# Side-chain changes in a nanobody directed at a response regulatory domain-containing protein

Target, a response regulatory domain-containing protein: MSTGNAATLTGSRLPLKVLLIEDSAVIRESLSEALGSTGMLEVTGVAETADDAVRTLENDSFDAVIVDIQLRRGSGMDVLSYLHSKGMLEKLMAIVLTNYALATYRKRCQQLGVQHFFDKSLEFDRVIEVLDEFATGRQA

Starting binder, a 116-residue nanobody (VHH): QLQLVESGGGLVQAGGSLRLSCTASGSTYRMGWFRQGPGKEREFVAVIFLRRGTTYYVDSVKGRFTISRDNAKNTLYLQMNSLKSEDTAVYYCAAKTYANYPKMYWGKGTRVTVSS

Predicted starting complex, target first:
């Protein structure tokens, strides 16, 4: 267990799996590249709509999920409500990354138990940092 | 290139204490300590993430070792208490300059010997 951590902090252990719920291909590419470059994380699922995201969560397992509130169809809030209703927020890390960083959405996310809410235009790099810390702790 | 210079190693009796230091030549995102004992592979000891102050430790040192940082001096510390012979190793400072940087910078190491 612990003897592998010295080597795996440089990327020899299986990365933690990230679901990316984001309808912009440019943003998806940027996040996937940045997360992959940490050596500890990999985007292994994507969804562009709330319904696709829920279906993906029902059929696959992930260590973390990045959720945009405004999607091509449906709302990221519906996905977060789903995660809350299934008790999944105790098992995976949910991060909101959105251009719609309104106070009402922040409050709603906080009430659902979402610990990380970031403005996409101002705090993009904070997502990478939080997930790197999370992955490091899971594998320490 | 980021440079890391360790100091504070030495000979200490079991049950004793030692503090290691590592000074970085530039900005860092995360810093940590690794060690390599005689005939062993290098292993993780502790890490600190500088923005949020998050720390992690290997189980064998929890409660005995404390990692900390002096931001004004750009210096990382490892306070090692209740030392055991198993803690004998070369201790290496390691750092990354940002989260999605693929390489770790390493110091040259400082030797710690714990005698019974």
């Amino acid at each position: 267990m612990s003897t592998g951590n010295a080597a795996t902090l440089t990327g020899s252990r299986l990365p933690l799996k990230v679901l990316l719920i984001e309808d912009s291909a440019v943003i998806r590419e940027s996040l996937s590249e940045a997360l992959g470059s940490t050596g500890m994380l990999e985007v292994t699922g994507v969804a562009e709509t709330a319904d696709d995201a829920v279906r993906t969560l029902e059929n696959d397992s992930f260590d973390a999920v990045i959720v945009d509130i405004q999607l091509r169809r449906g709302s990221g809030m519906d996905v977060l409500s789903y995660l809350h209703s299934k008790g999944m927020l105790e098992k995976l890390m949910a991060i909101v990354l959105t251009n719609y960083a309104l106070a009402t959405y922040r409050k709603r996310c906080q009430q659902l138990g979402v610990q990380h809410f970031f403005d996409k235009s101002l705090e993009f790099d904070r997502v990478i940092e939080v997930l790197d810390e999370f992955a490091t702790g899971r594998q320490a | 290139q980021l440079q890391l210079v360790e100091s504070g190693g030495g000979l200490v009796q079991a049950g004793g204490s030692l503090r290691l230091s590592c000074t970085a030549s530039g900005s860092t995102y995360r810093m940590g300590w690794f060690r390599q004992g005689p005939g062993k592979e290098r292993e993780f000891v502790a890490v600190i993430f500088l923005r949020r102050g998050t720390t992690y430790y290997v189980d064998s040192v929890k409660g005995r070792f404390t990692i900390s940082r002096d931001n004004a001096k750009n210096t990382l510390y490892l306070q090692m208490n209740s030392l055991k012979s198993e803690d004998t190793a070369v201790y290496y400072c390691a750092a990354k300059t940002y989260a999605n940087y693929p390489k770790m910078y390493w110091g040259k190491g400082t030797r710690v010997t714990v005698s019974s």

The site centred on an acidic helical stretch near the C-terminal end of the target sequence, where D125, E129, D132 and E133 lay among F124, R126, I128 and T136. A second helical segment, around target A34 and S37, flanked it. Residues are numbered sequentially along each chain, not by an antibody scheme. All structures and outcomes were computed rather than measured, with each design judged at its predicted interface.

## Trial 1: Y29N, R51Y and Y56H

Together, Y29N, R51Y and Y56H came out far behind the starting design in the prediction. Binder Y29 had hydrogen-bonded to target D132, R51 had formed a salt bridge with target E129, and Y56 had rested on target T136 and G137. The variant could not be placed reliably, so the loss could not be traced to any one change. The starting sequence remained the working design.

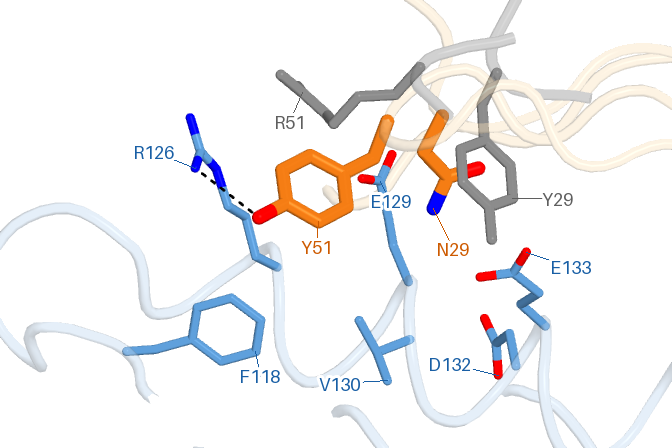
R51Y and Y29N, with old side chains in gray, new ones in orange, and target residues including R126, E129, D132 and E133 in blue. Dashes in these pictures mark polar contacts in a single prediction; the text follows the consensus of the predictions, so the two can differ.

## Trial 2: R51Q, T54R and N100E

R51Q, T54R and N100E were predicted to impair binding severely and were discarded. Binder R51 had paired with target E129, T54 had hydrogen-bonded to target E133, and N100 had touched target A34. Glutamine cannot form a salt bridge and arginine needs much more room than threonine, but with no dependable model of the complex, these were only possible causes.

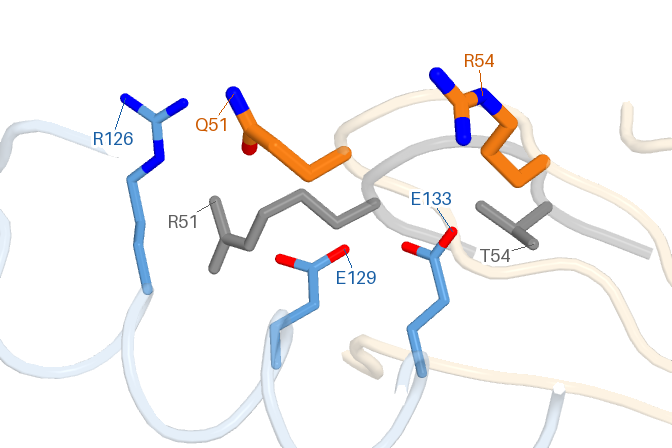
R51Q and T54R beside target R126, E129 and E133.

## Trial 3: P102A

P102A was predicted to improve binding and entered the working design. Proline had only grazed target S37, whereas alanine settled against it. The nanobody shifted, bringing its F49 against target D132, T54 against target E133 and Y98 against target D125, while its A99 and N100 lost their contacts. Removing proline's backbone constraint may have let the loop seat differently.

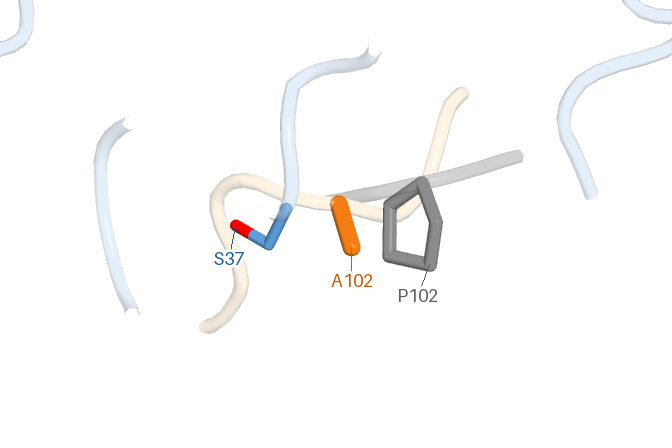
P102A beside target S37.

## Trial 4: Y29N and Y56F

The pair Y29N and Y56F greatly underperformed the working design in silico and was dropped. Binder Y29 had lain against target E129 and D132, and Y56 had hydrogen-bonded to the backbone of target E133. Asparagine lacks tyrosine's reach and phenylalanine lacks its hydroxyl. Either loss could have mattered, but the variant's position was too uncertain to tell.

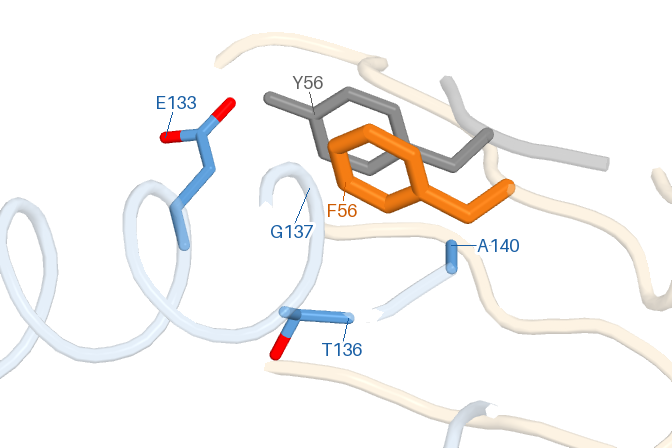
Y56F with target E133, T136, G137 and A140.

## Trial 5: F49N and R51K

F49N with R51K was predicted to be strongly deleterious, leaving the working design unchanged. The ring of binder F49 had covered target D132, E133 and T136, while R51 had reached target E129. No credible binding arrangement emerged. Lysine kept the positive charge, so the loss probably reflected the missing ring, arginine's particular geometry, or both.

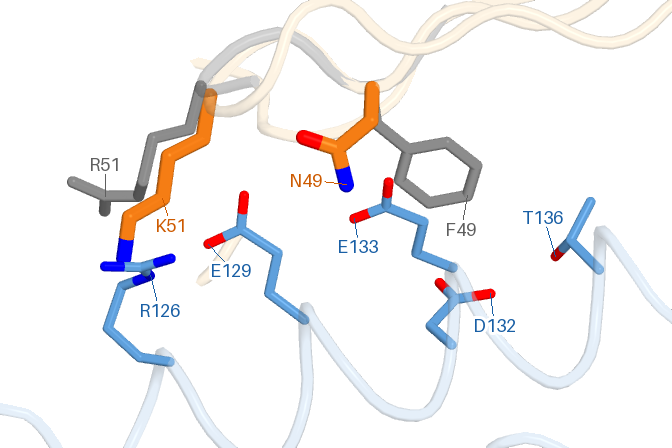
R51K and F49N overlaid on the earlier design's pose, with target R126, E129, D132, E133 and T136.

## Trial 6: Y101M

Y101M was predicted to be neutral and was not retained. Tyrosine had contacted target A34, D125 and I128, with a hydrogen bond to D125. Methionine gave up that bond and the contact with A34 but lay along target D125, I128 and E129. A flexible nonpolar side chain could apparently stand in for the ring.

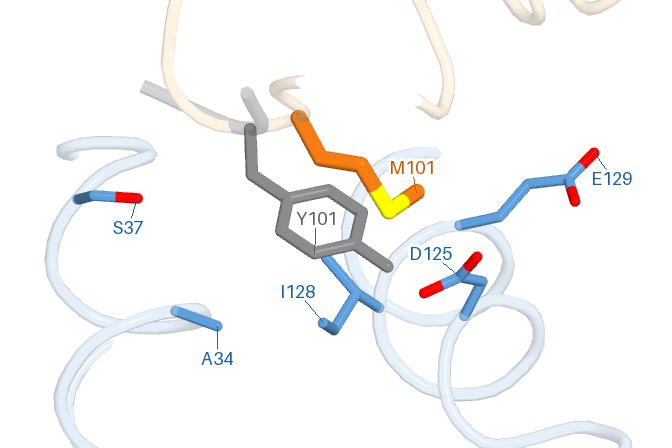
Y101M among target A34, S37, D125, I128 and E129.

## Trial 7: Y29W, F49M and Y98R

Combining Y29W, F49M and Y98R was predicted to diminish binding sharply, and none was kept. Binder Y29 and Y98 had hydrogen-bonded to target D132 and E129, respectively, and F49 had rested on the same helix. The variant had no well-defined placement. Although arginine might seem suited to an acidic surface, the added charge did not make up for altering these aromatic residues.

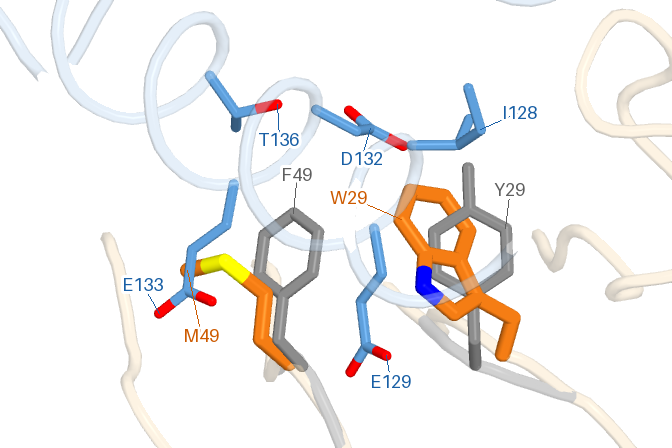
Y29W and F49M superimposed on the earlier design's pose, with target I128, E129, D132, E133 and T136.

## Trial 8: F49L, R51E and Y98A

The variant carrying F49L, R51E and Y98A came out far behind in the prediction and was set aside. It lacked the rings that had met the target helix at D125, E129, D132 and T136, and it put a negative charge where the binder had paired with target E129. Repulsion and lost packing were both plausible, though no trustworthy complex was obtained.

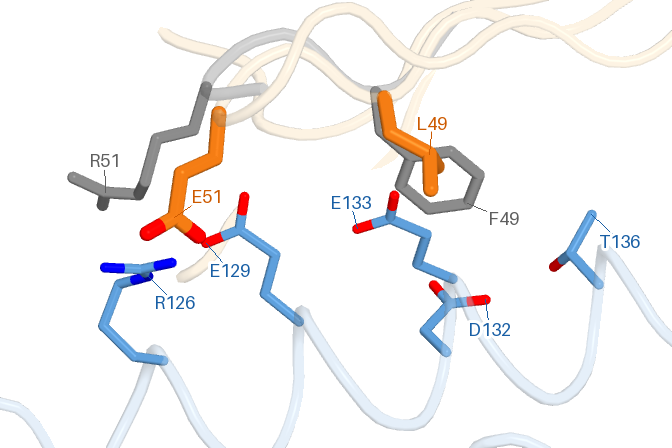
F49L and R51E laid onto the earlier design's pose, near target R126, E129, D132, E133 and T136.

## Trial 9: R30M

R30M was predicted to impair binding greatly, so the working design kept arginine. That side chain had formed a salt bridge with target D132 and a hydrogen bond to target T136, whereas methionine merely brushed target T38. The nanobody shifted, and its Y29 lost its packing against target D132. In this setting, the polar contacts seemed to have been surrendered for too little return.

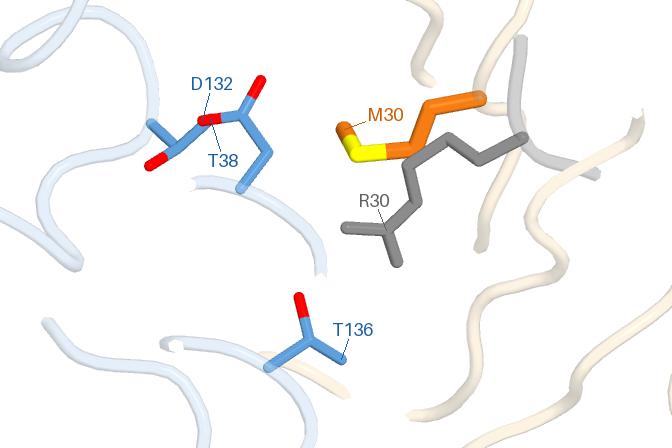
R30M with target T38, D132 and T136.

## Trial 10: R30M, T54S and Y101L

R30M, T54S and Y101L together outperformed the working design in silico, and all were carried forward. Binder L101 lost tyrosine's hydrogen bond but lay against target F124, D125 and I128, a partly hydrophobic patch suited to leucine. Binder S54 kept the hydrogen bond to target E133, while M30 made only glancing contact. The nanobody moved, bringing its F44 and V47 onto target T136.

Because R30M alone had been strongly unfavorable, its effect appeared to depend on the accompanying changes. The new packing may have offset the lost salt bridge, but neither T54S nor Y101L was tested alone.

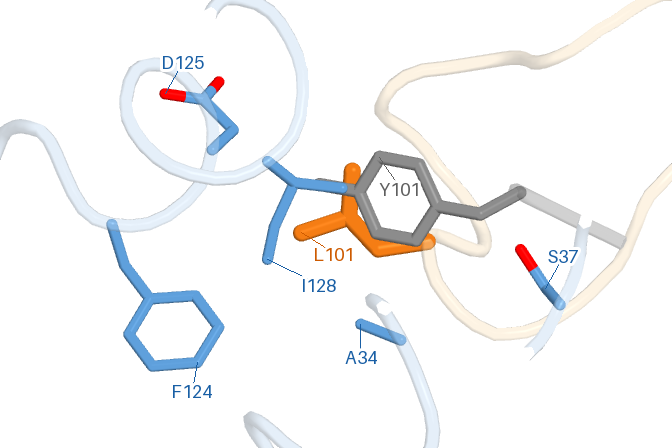
Y101L among target A34, S37, F124, D125 and I128.

## Trial 11: F49L and K96D

F49L and K96D were predicted to be highly deleterious as a pair and were rejected. Binder F49 had spanned target D132, E133 and T136, and K96 had hydrogen-bonded to target S37. The variant's placement was unresolved. Reversing a charge near an acidic surface could have compounded the loss of the ring.

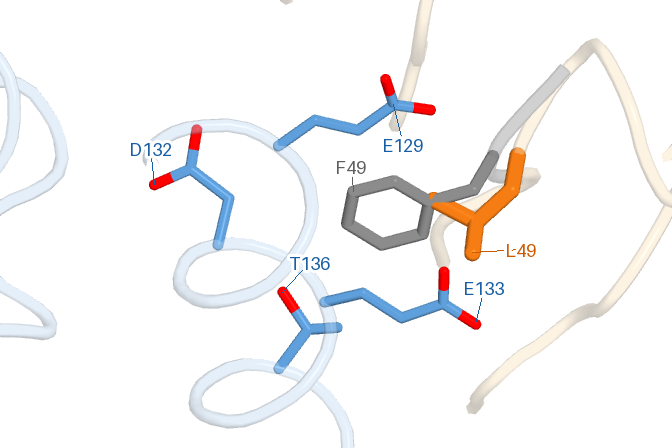
F49L overlaid on the earlier design's pose, with target E129, D132, E133 and T136.

## Trial 12: L101N and M104F

L101N with M104F underperformed by a wide margin in silico and was not adopted. Binder N101 made hydrogen bonds with target S37 and D125 but lost leucine's packing against target F124 and D125. Binder position 104 touched target T38 with either side chain, while F44 and V47 left target T136. The result suggested that new hydrogen bonds did not replace nonpolar packing, although the bulkier binder F104 may also have contributed.

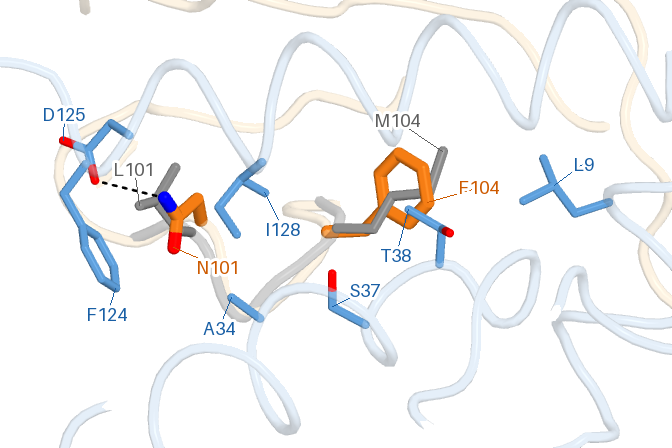
L101N and M104F with target residues including S37, T38, F124, D125 and I128.

## Trial 13: R52K

R52K came out about level in the prediction, and arginine stayed. Binder R52 had formed a salt bridge with target E133, whereas lysine found no lasting partner. That bridge therefore seemed dispensable, perhaps because other binder residues also engaged E133.

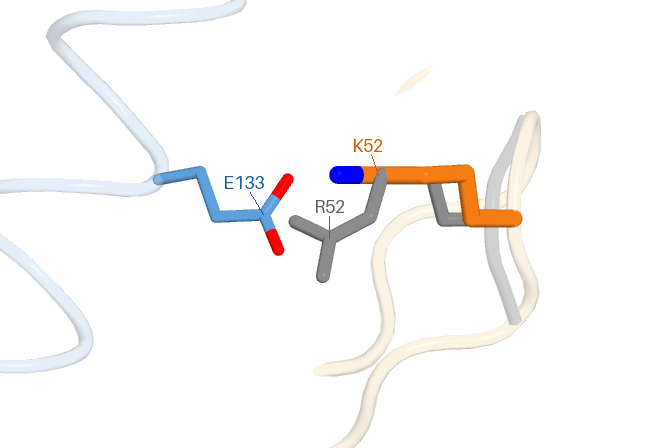
R52K beside target E133.

## Trial 14: M31W and T97D

M31W and T97D were predicted to boost binding, and both joined the working design. Neither position made steady contact with the target before or after. Elsewhere, binder R51 regained its packing against target E129, and K96 gained a hydrogen bond to the backbone of target A34. An indirect effect on loop shape was possible, but the contacts did not establish a cause.

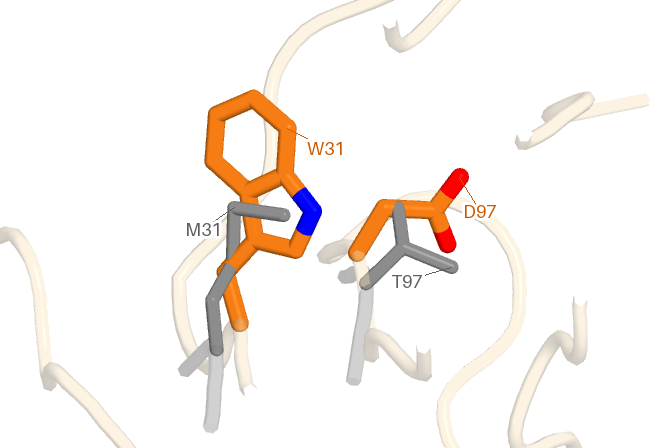
M31W and T97D, with no target residue close enough to be drawn.

## Trial 15: F49L

On its own, F49L was predicted to diminish binding greatly and was not kept. Phenylalanine had covered target D132, E133 and T136, but leucine reached only E133. Hydrophobicity alone thus appeared insufficient without the broad, flat ring, consistent with the poor showing of every combination that replaced binder F49.

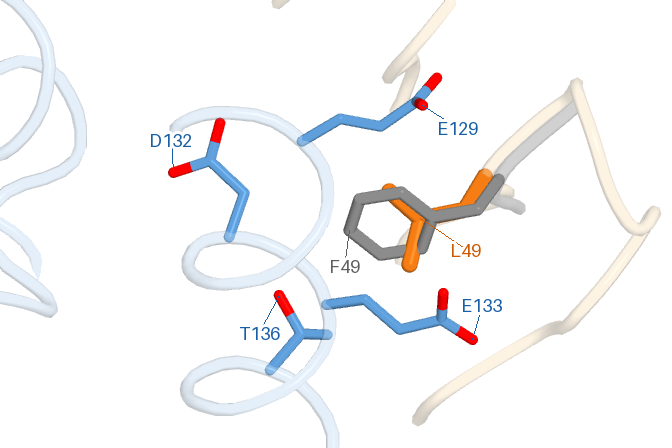
F49L with target E129, D132, E133 and T136.

## The final design

The best design carried R30M, M31W, T54S, T97D, Y101L and P102A. It came out far ahead of the start in the prediction, and its interface was modelled with confidence.

Final sequence: QLQLVESGGGLVQAGGSLRLSCTASGSTYMWGWFRQGPGKEREFVAVIFLRRGSTYYVDSVKGRFTISRDNAKNTLYLQMNSLKSEDTAVYYCAAKDYANLAKMYWGKGTRVTVSS

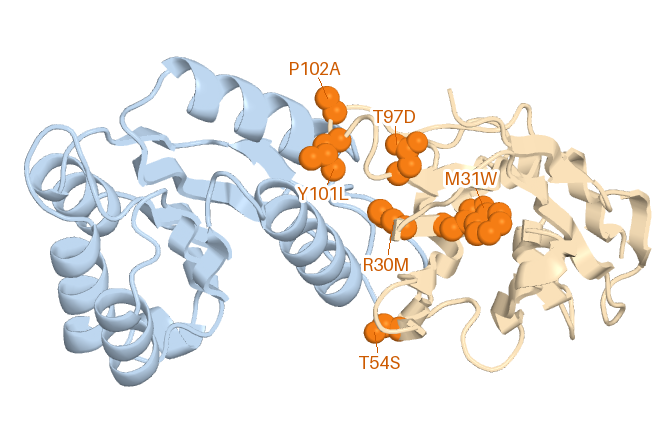
The whole final complex, with the target in pale blue, the binder in pale orange and side chains that differ from the start as orange spheres.

## What the predictions favor against this target

The predictions favored aromatic binder residues along the target's acidic helix. Evidence was clearest for F49, over target D132, E133 and T136. Binder Y29, Y56 and Y98 added packing and hydrogen bonds, while the positively charged R51 and K96 paired with target E129 and D132. These five were altered only in combinations, so their individual importance remained uncertain.

Elsewhere on the binder, the predictions favored alanine over proline at 102 and a sizeable, largely nonpolar side chain at 101, where leucine met target F124 and I128. A small hydroxyl-bearing residue at 54 suited target E133, and binder W31 and D97 helped as a pair without steady target contact.

Changes to avoid included replacing binder F49, along with combinations that removed its tyrosines at 29, 56 or 98, made 51 or 96 acidic, or put asparagine at 101. Salt bridges differed in predicted value: that of binder R52 could be lost at little cost, whereas removing R30 was tolerated only alongside T54S and Y101L.